Engineer: The target is quinol monooxygenase YgiN from Geoalkalibacter ferrihydriticus: MPLAGAKGYFMIEANIRINVPPSKRLDFLQTLQAALEVVRQEPGCLSCNCFTDVEEENAFVFKEVWDTREDLETHMQSVIFNALIGALSQLENKPEIRFNTISSSVGLESFDSERSSTLPGHKELLPSLSSILNGDSPARH

The starting design is an 85-residue minibinder: SALRDLLLGRGFAAVRITADAIKYIAKNIDLGKPLTEDDKQAVVDYILEKHPDDVAKKRITEEFLKDLAKAVHAELSRRWRKAQQ

Structure prediction before any mutation:
């Protein structure tokens, strides 16, 4: 980025939803494993993962998070991206691609004050979600 | 582009060959700088031009990767020297 400590751009998330028939599943998974390592090394790639939908057997979501829109645009012109899109376009159902602008990314602590409110009719505060998930032993008892 | 059209016809095998070649070259060839997209394009062009049977076989062997690395190193070095003129 051109300015030190500057803020004037947003992260971009690319989501590619893919339906892969069982007959092609192993080939698809091996292909993604090979591609993920290459994509992760591209300038500006903050994360790159593929997820399955536990309720839709054939559904996969390929999720990429990019530091800037320009990094994503460069990625979309890359050799590996074009190869992947070409392979996915051969599937019976075309992939669905969406782009989300990420203005902020915060943890559960950002919401603890709203959850710390006392329930109507109760004196006790709601447990902190971040405390529960981090495995604070006193809170578990 | 012509490369995009060619890759569109190759399915998952093209992705694996492209990814494996890029990873192998980045790991085993020191060009003094990171691979650019032009360098990666040169790798894919080389594979498609010189080793079409290996692409069709959908197999990557250690011997194929070794030969590829030598050839790509020579080709990228040649392109880099030409660009410095």
């Amino acid at each position: 980025m051109p300015l030190a400590g500057a803020k004037g751009y947003f992260m971009i998330e690319a989501n590619i939803r893919i339906n892969v028939p069982p007959s092609k599943r192993l080939d698809f998974l091996q292909t993604l494993q090979a591609a993920l390592e290459v994509v992760r090394q591209e300038p500006g790639c903050l994360s790159c993962n593929c997820f399955t939908d536990v309720e839709e057997e054939n559904a996969f979501v390929f999720k990429e998070v990019w530091d800037t829109r320009e990094d994503l645009e460069t990625h979309m012109q890359s050799v590996i991206f074009n190869a992947l899109i070409g392979a996915l376009s051969q599937l019976e159902n075309k992939p669905e691609i969406r782009f989300n602008t990420i203005s902020s990314s915060v943890g559960l602590e950002s919401f603890d004050s709203e959850r710390s409110s006392t329930l109507p009719g109760h004196k006790e505060l709601l447990p902190s979600l971040s405390s529960i998930l981090n495995g604070d032993s006193p809170a578990r008892h | 582009s012509a490369l995009r059209d060619l890759l569109l016809g190759r399915g998952f095998a093209a992705v694996r060959i492209t990814a494996d070649a890029i990873k192998y070259i980045a790991k085993n060839i020191d060009l003094g700088k990171p691979l650019t997209e032009d360098d990666k394009q040169a790798v894919v062009d080389y594979i498609l031009e010189k080793h079409p049977d290996d692409v069709a076989k959908k197999r990557i062997t250690e011997e194929f990767l070794k030969d590829l690395a030598k050839a790509v190193h020579a080709e990228l070095s040649r392109r880099w020297r030409k660009a410095q003129q």

How does it sit?

Analyst: Mainly along its first helix. Binder Phe12 nestles among target Asp27, Phe28, Thr31, Ala87 and Leu91, and binder Val15 meets target Thr31, Ala83 and Leu84. Binder Arg16 and Lys23 form salt bridges with target Asp27 and Glu37, respectively, while helix 2 rests against target Val79. All structures and outcomes here are computed predictions, not measurements.

Engineer: How would you classify the first step, R81K?

Analyst: Neutral for predicted affinity, so the starting design remains the baseline. Neither side chain at this helix 4 position holds onto the target, and binder Gly11 loses its backbone hydrogen bond to target Gln90 without evident cost.

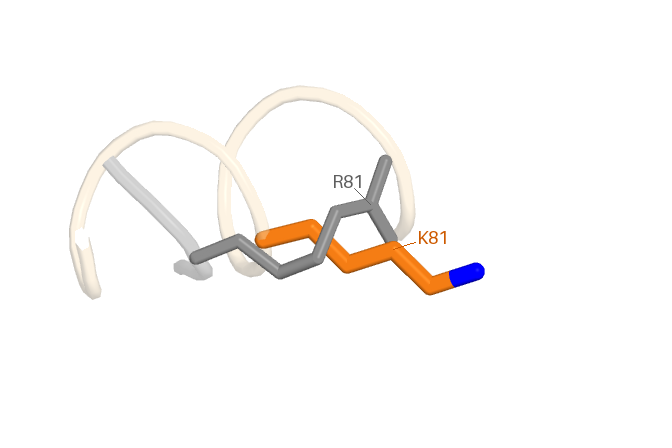
R81K, with the old side chain gray and the new orange; target residues, otherwise blue, are too distant to appear. The close-ups each come from a single predicted structure, whose polar contacts are dashed; some don't hold up in repeat predictions, and the text doesn't count them.

Engineer: Could D67K weaken the interaction?

Analyst: Unlikely; predicted binding stays similar, and the baseline stands. The charge reversal on helix 4 lies outside the interface, although binder Gly9 gains a backbone hydrogen bond to target Gln90.

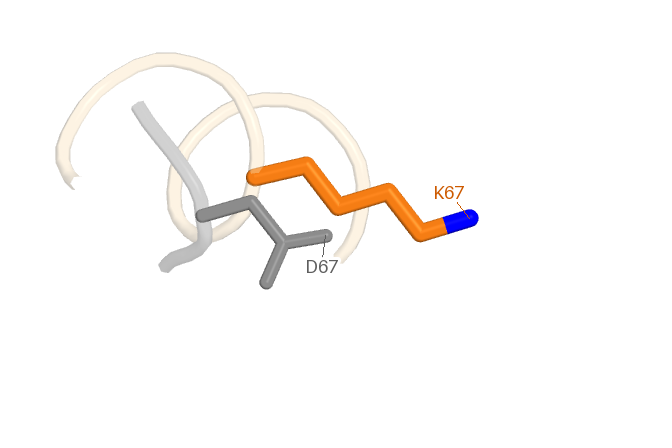
D67K, with no target residue near enough to draw.

Engineer: Do D20S and K66R weaken or strengthen the association?

Analyst: Neither, as modelled, so both are dropped. Binder Asp20 only grazes target Ala34, leaving serine little to lose, and position 66 has no lasting contact either way.

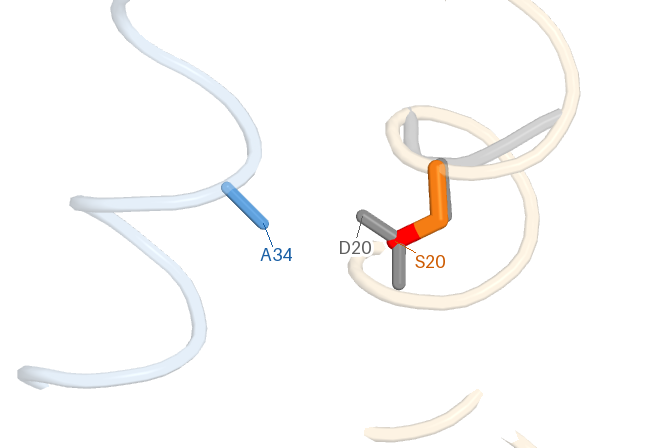
D20S beside target Ala34.

Engineer: How would you classify V15I with R16K?

Analyst: Affinity-reducing in the prediction, with no reliable placement on the target. Isoleucine may crowd Val15's site, or lysine may fail to reproduce Arg16's bonds to target Asp27 and Thr31. The pair is discarded.

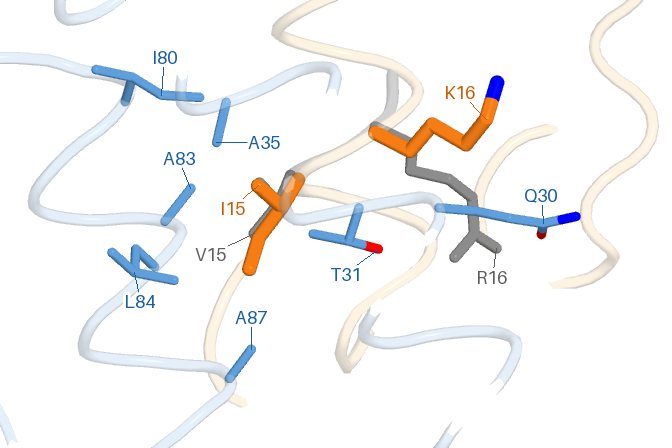
V15I and R16K among target residues including Thr31, Ala83 and Leu84.

Engineer: Could L3E weaken binding?

Analyst: Unlikely; it is predicted to strengthen it, and joins the baseline. Leu3, early in helix 1, brushes target Val79, whereas glutamate has no steady partner. The benefit may be indirect: binder Arg4 now reaches target Gln90 and Glu92, and binder Asp5 bonds to target Lys24, while binder Leu7 and Leu8 give up some contacts.

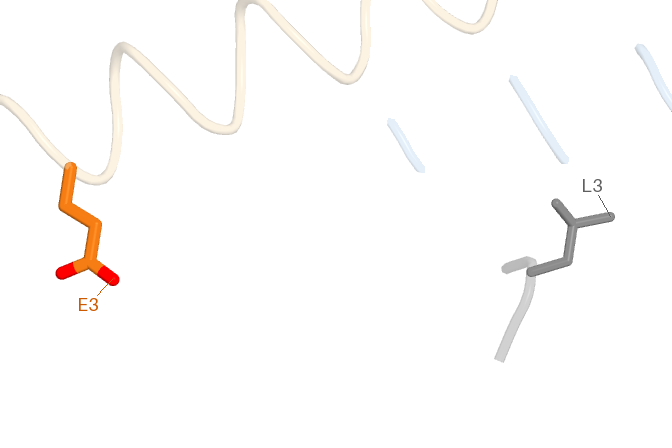
L3E, with the old binder laid onto the new pose and no target residue in range.

Engineer: Do F12M and V15S weaken or strengthen the association?

Analyst: They greatly weaken it in the prediction, leaving no convincing bound arrangement. Both originals sit in the hydrophobic center, around target Phe28, Leu84 and Ala87. Losing a ring and introducing a small polar group plausibly undoes that fit.

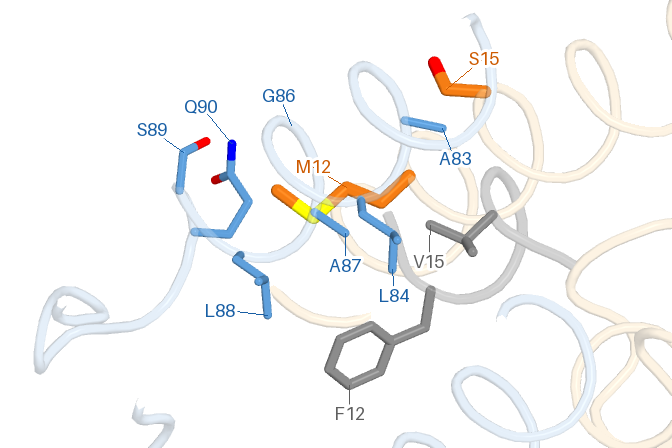
F12M and V15S laid onto the earlier pose, near target Ala83, Leu84, Ala87 and Leu88.

Engineer: Where do you class R4K with F12Y?

Analyst: As strongly reducing predicted affinity, with the binder's placement uncertain. Tyrosine's hydroxyl may be unwelcome near target Phe28 and Ala87, but replacing Arg4 also risks its hydrogen bond to the backbone of target Gln90.

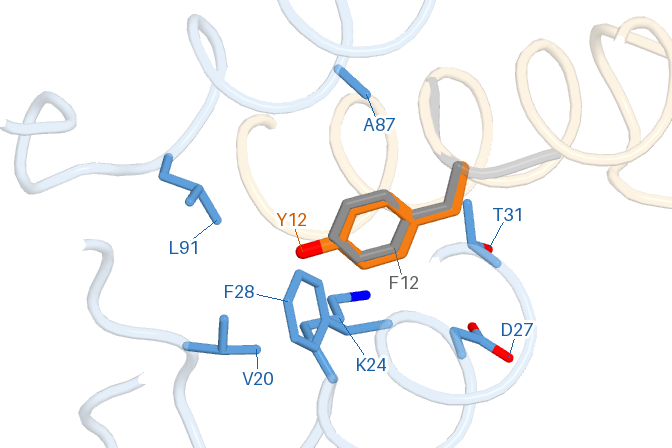
F12Y near target Asp27, Phe28, Thr31, Ala87 and Leu91.

Engineer: Could L8A with R16L weaken the interaction?

Analyst: Yes, a large loss is predicted, and no trustworthy pose emerges. In the baseline, binder Leu8 lies against target Pro21, Lys24, Gln90 and Leu91. Alanine probably covers less of that patch, while leucine at 16 cannot form a salt bridge to target Asp27.

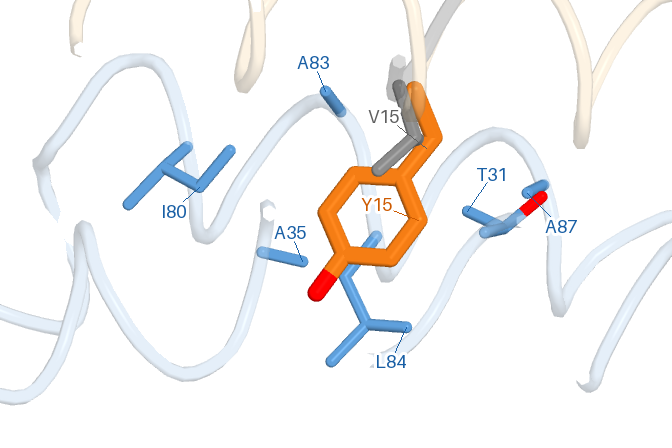
V15Y among target Thr31, Ala35, Ile80, Ala83, Leu84 and Ala87.



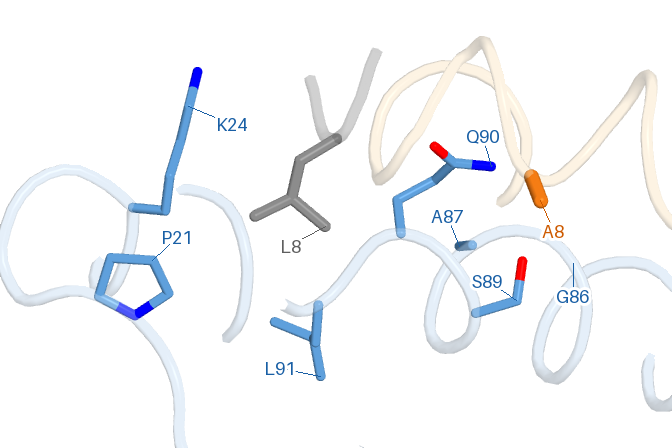
L8A laid onto the earlier pose, near target Pro21, Lys24, Gln90 and Leu91.

Engineer: And the step just before that one, V15Y with V44T: weaker or stronger?

Analyst: Far weaker, as computed, again without a dependable pose. Binder Val44 on helix 2 only skims target Val79, so crowding by tyrosine near target Ala83 and Leu84 seems the likelier cause, though it isn't isolated. The baseline still carries only L3E.

Engineer: How would you classify T18I with A56E?

Analyst: Strongly affinity-enhancing in the prediction, and both carry forward. On helix 1, Thr18 touches target Val79, Ile80 and Ala83; isoleucine keeps Val79 and Ile80, and plausibly suits their hydrocarbon better. Position 56 on helix 3 stays out of contact. The pose also shifts: binder Glu75 meets target Ser78 and bonds to the Val79 backbone, binder Phe12 reaches target Leu88, and binder Arg4 and Asp5 lose their hydrogen bonds. Neither replacement can take sole credit.

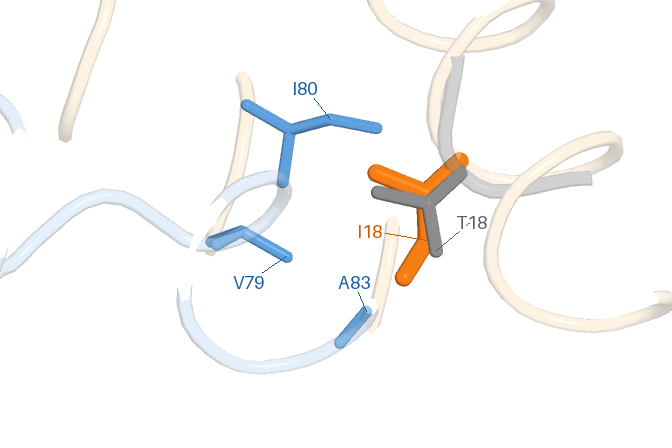
T18I beside target Val79, Ile80 and Ala83.

Engineer: Could A69V weaken binding?

Analyst: Unlikely; it is expected to stay similar, so the baseline holds. Neither alanine nor valine engages the target from this spot on helix 4.

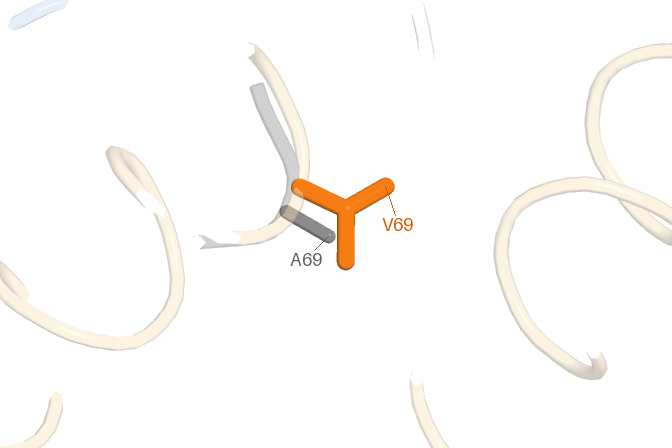
A69V, with no target residue close enough to show.

Engineer: Do D39E and H73F weaken or strengthen the association?

Analyst: Neither, by prediction, and they aren't kept. These positions on helices 2 and 4 lack steady target contacts before and after.

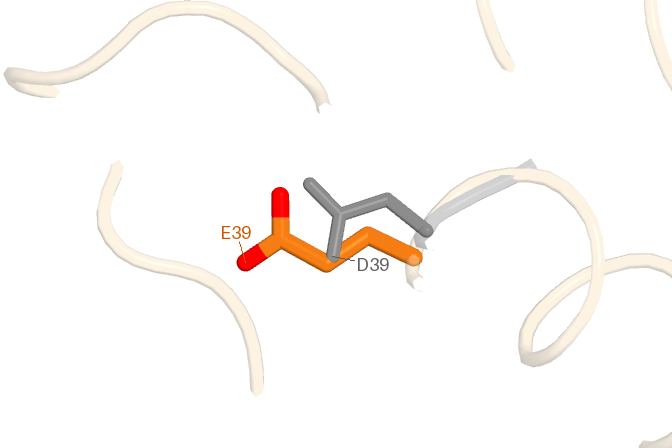
D39E, with the target out of range.

Engineer: What class fits F12M with E75Y?

Analyst: Sharply affinity-reducing, as modelled. Methionine retains Phe12's neighbors except target Leu88. Tyr75 gains a hydrogen bond to target Glu42 but loses the one to the target's Val79 backbone. Either the missing ring at 12 or that exchange could be responsible, and both replacements are dropped.

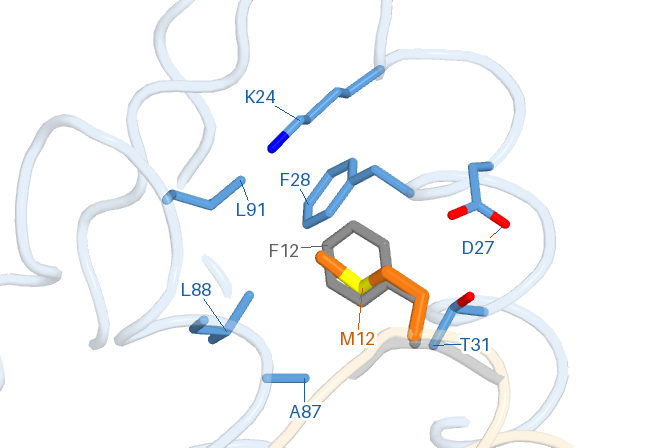
F12M among target residues including Phe28, Thr31, Ala87 and Leu88.

Engineer: Could R4H with A19D weaken the interaction?

Analyst: Yes, predicted binding falls steeply, so the baseline stays. Position 4 goes from no stable contact to brushing target Asn82. Binder Ala19 sits against target Ala34, and aspartate there also meets target Val38. Pressing a charge onto that nonpolar surface is the likelier problem.

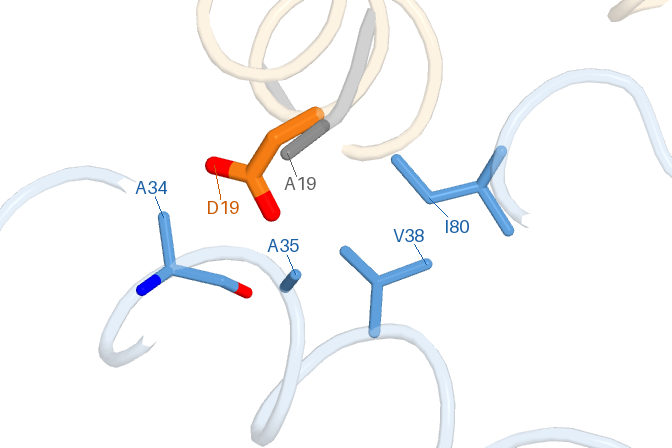
A19D facing target Ala34, Ala35, Val38 and Ile80.

Engineer: Do I22E and R79E weaken or strengthen binding?

Analyst: Neither, in the prediction, and the baseline is unchanged. Glu22 still leans on target Val38, as Ile22 does. On helix 4, Glu79 keeps target Pro43 but loses Arg79's salt bridge to target Glu42. That bridge may be dispensable, or new contacts from binder Arg4, Asp5 and Leu7 may compensate.

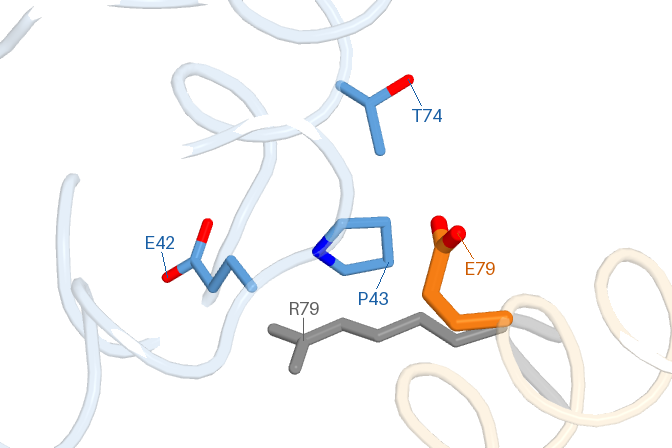
R79E near target Glu42, Pro43 and Thr74.

Engineer: How would you classify E75M with R79I?

Analyst: As a large reduction in predicted affinity, so neither is kept. The new side chains still touch target Ser78 and Pro43, but the bonds to the target's Val79 backbone and Glu42 disappear. Since the previous step tolerates losing the salt bridge, Glu75 looks more important, though that is an inference.

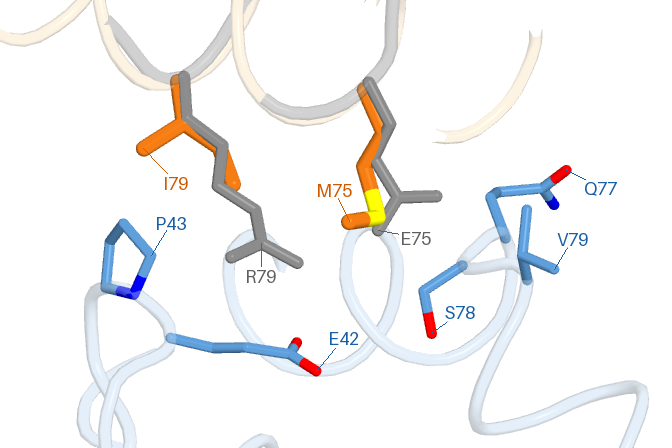
E75M and R79I beside target Glu42, Pro43, Ser78 and Val79.

Engineer: Could L8K weaken the interaction?

Analyst: Unlikely; computed binding is similar, and leucine stays. In this baseline it only grazes target Gly86 and Gln90, and lysine still skims Gln90, so little is at stake.

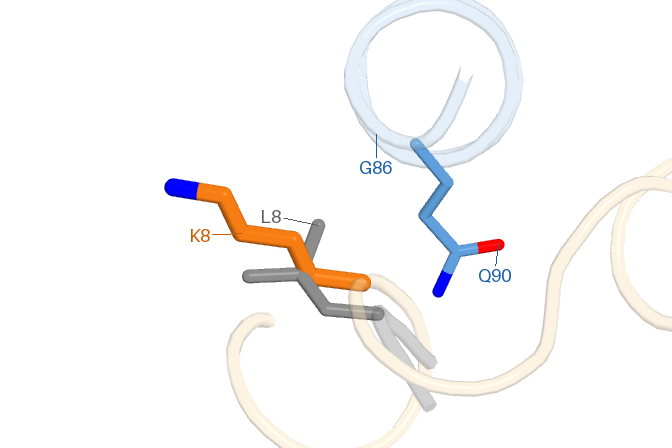
L8K near target Gly86 and Gln90.

Engineer: Do K27R and K58Y weaken or strengthen the association?

Analyst: They are predicted to strengthen it, and both are kept. Neither position, on helices 1 and 3, holds a target contact before or after, so direct contacts don't explain the gain. Elsewhere, binder Arg4 and Leu7 engage target Gln90 and binder Asp5 meets target Lys24, while binder Phe12 leaves target Leu88.

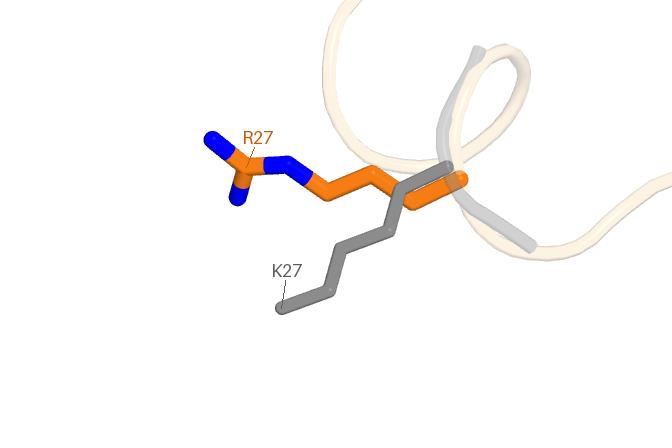
K27R, with no target residue near enough to appear.

Engineer: Which design is best overall?

Analyst: The one carrying L3E, T18I, K27R, A56E and K58Y. Its interface is confidently modelled, and it is predicted to bind far better than the start: SAERDLLLGRGFAAVRIIADAIKYIARNIDLGKPLTEDDKQAVVDYILEKHPDDVEKYRITEEFLKDLAKAVHAELSRRWRKAQQ

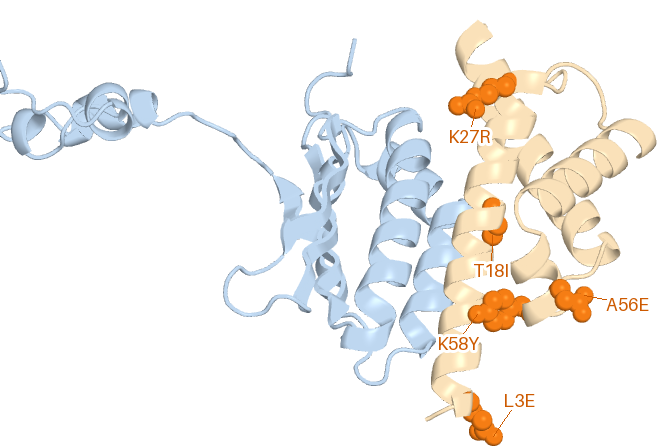
The final complex, with the target pale blue, the binder pale orange and the changed side chains as orange spheres.

Engineer: What does this target want from a binder?

Analyst: The predictions favor a helix with a closely fitted hydrophobic face: Phe12 against target Phe28 and Ala87, compact Val15 against target Ala83 and Leu84, Ile18 against target Val79 and Ile80, and small Ala19 against target Ala34. Alongside, positive Arg16 and Lys23 pair with target Asp27 and Glu37, and Glu75 on helix 4 accepts a hydrogen bond from the target's Val79 backbone.

They disfavor variants with methionine or tyrosine at binder position 12, bulkier or polar residues at 15, aspartate at 19, or no Arg16 or Glu75, although all of that evidence comes from paired replacements. Binder positions 22 and 79 appear more forgiving, and changes away from the interface are usually, but not always, neutral.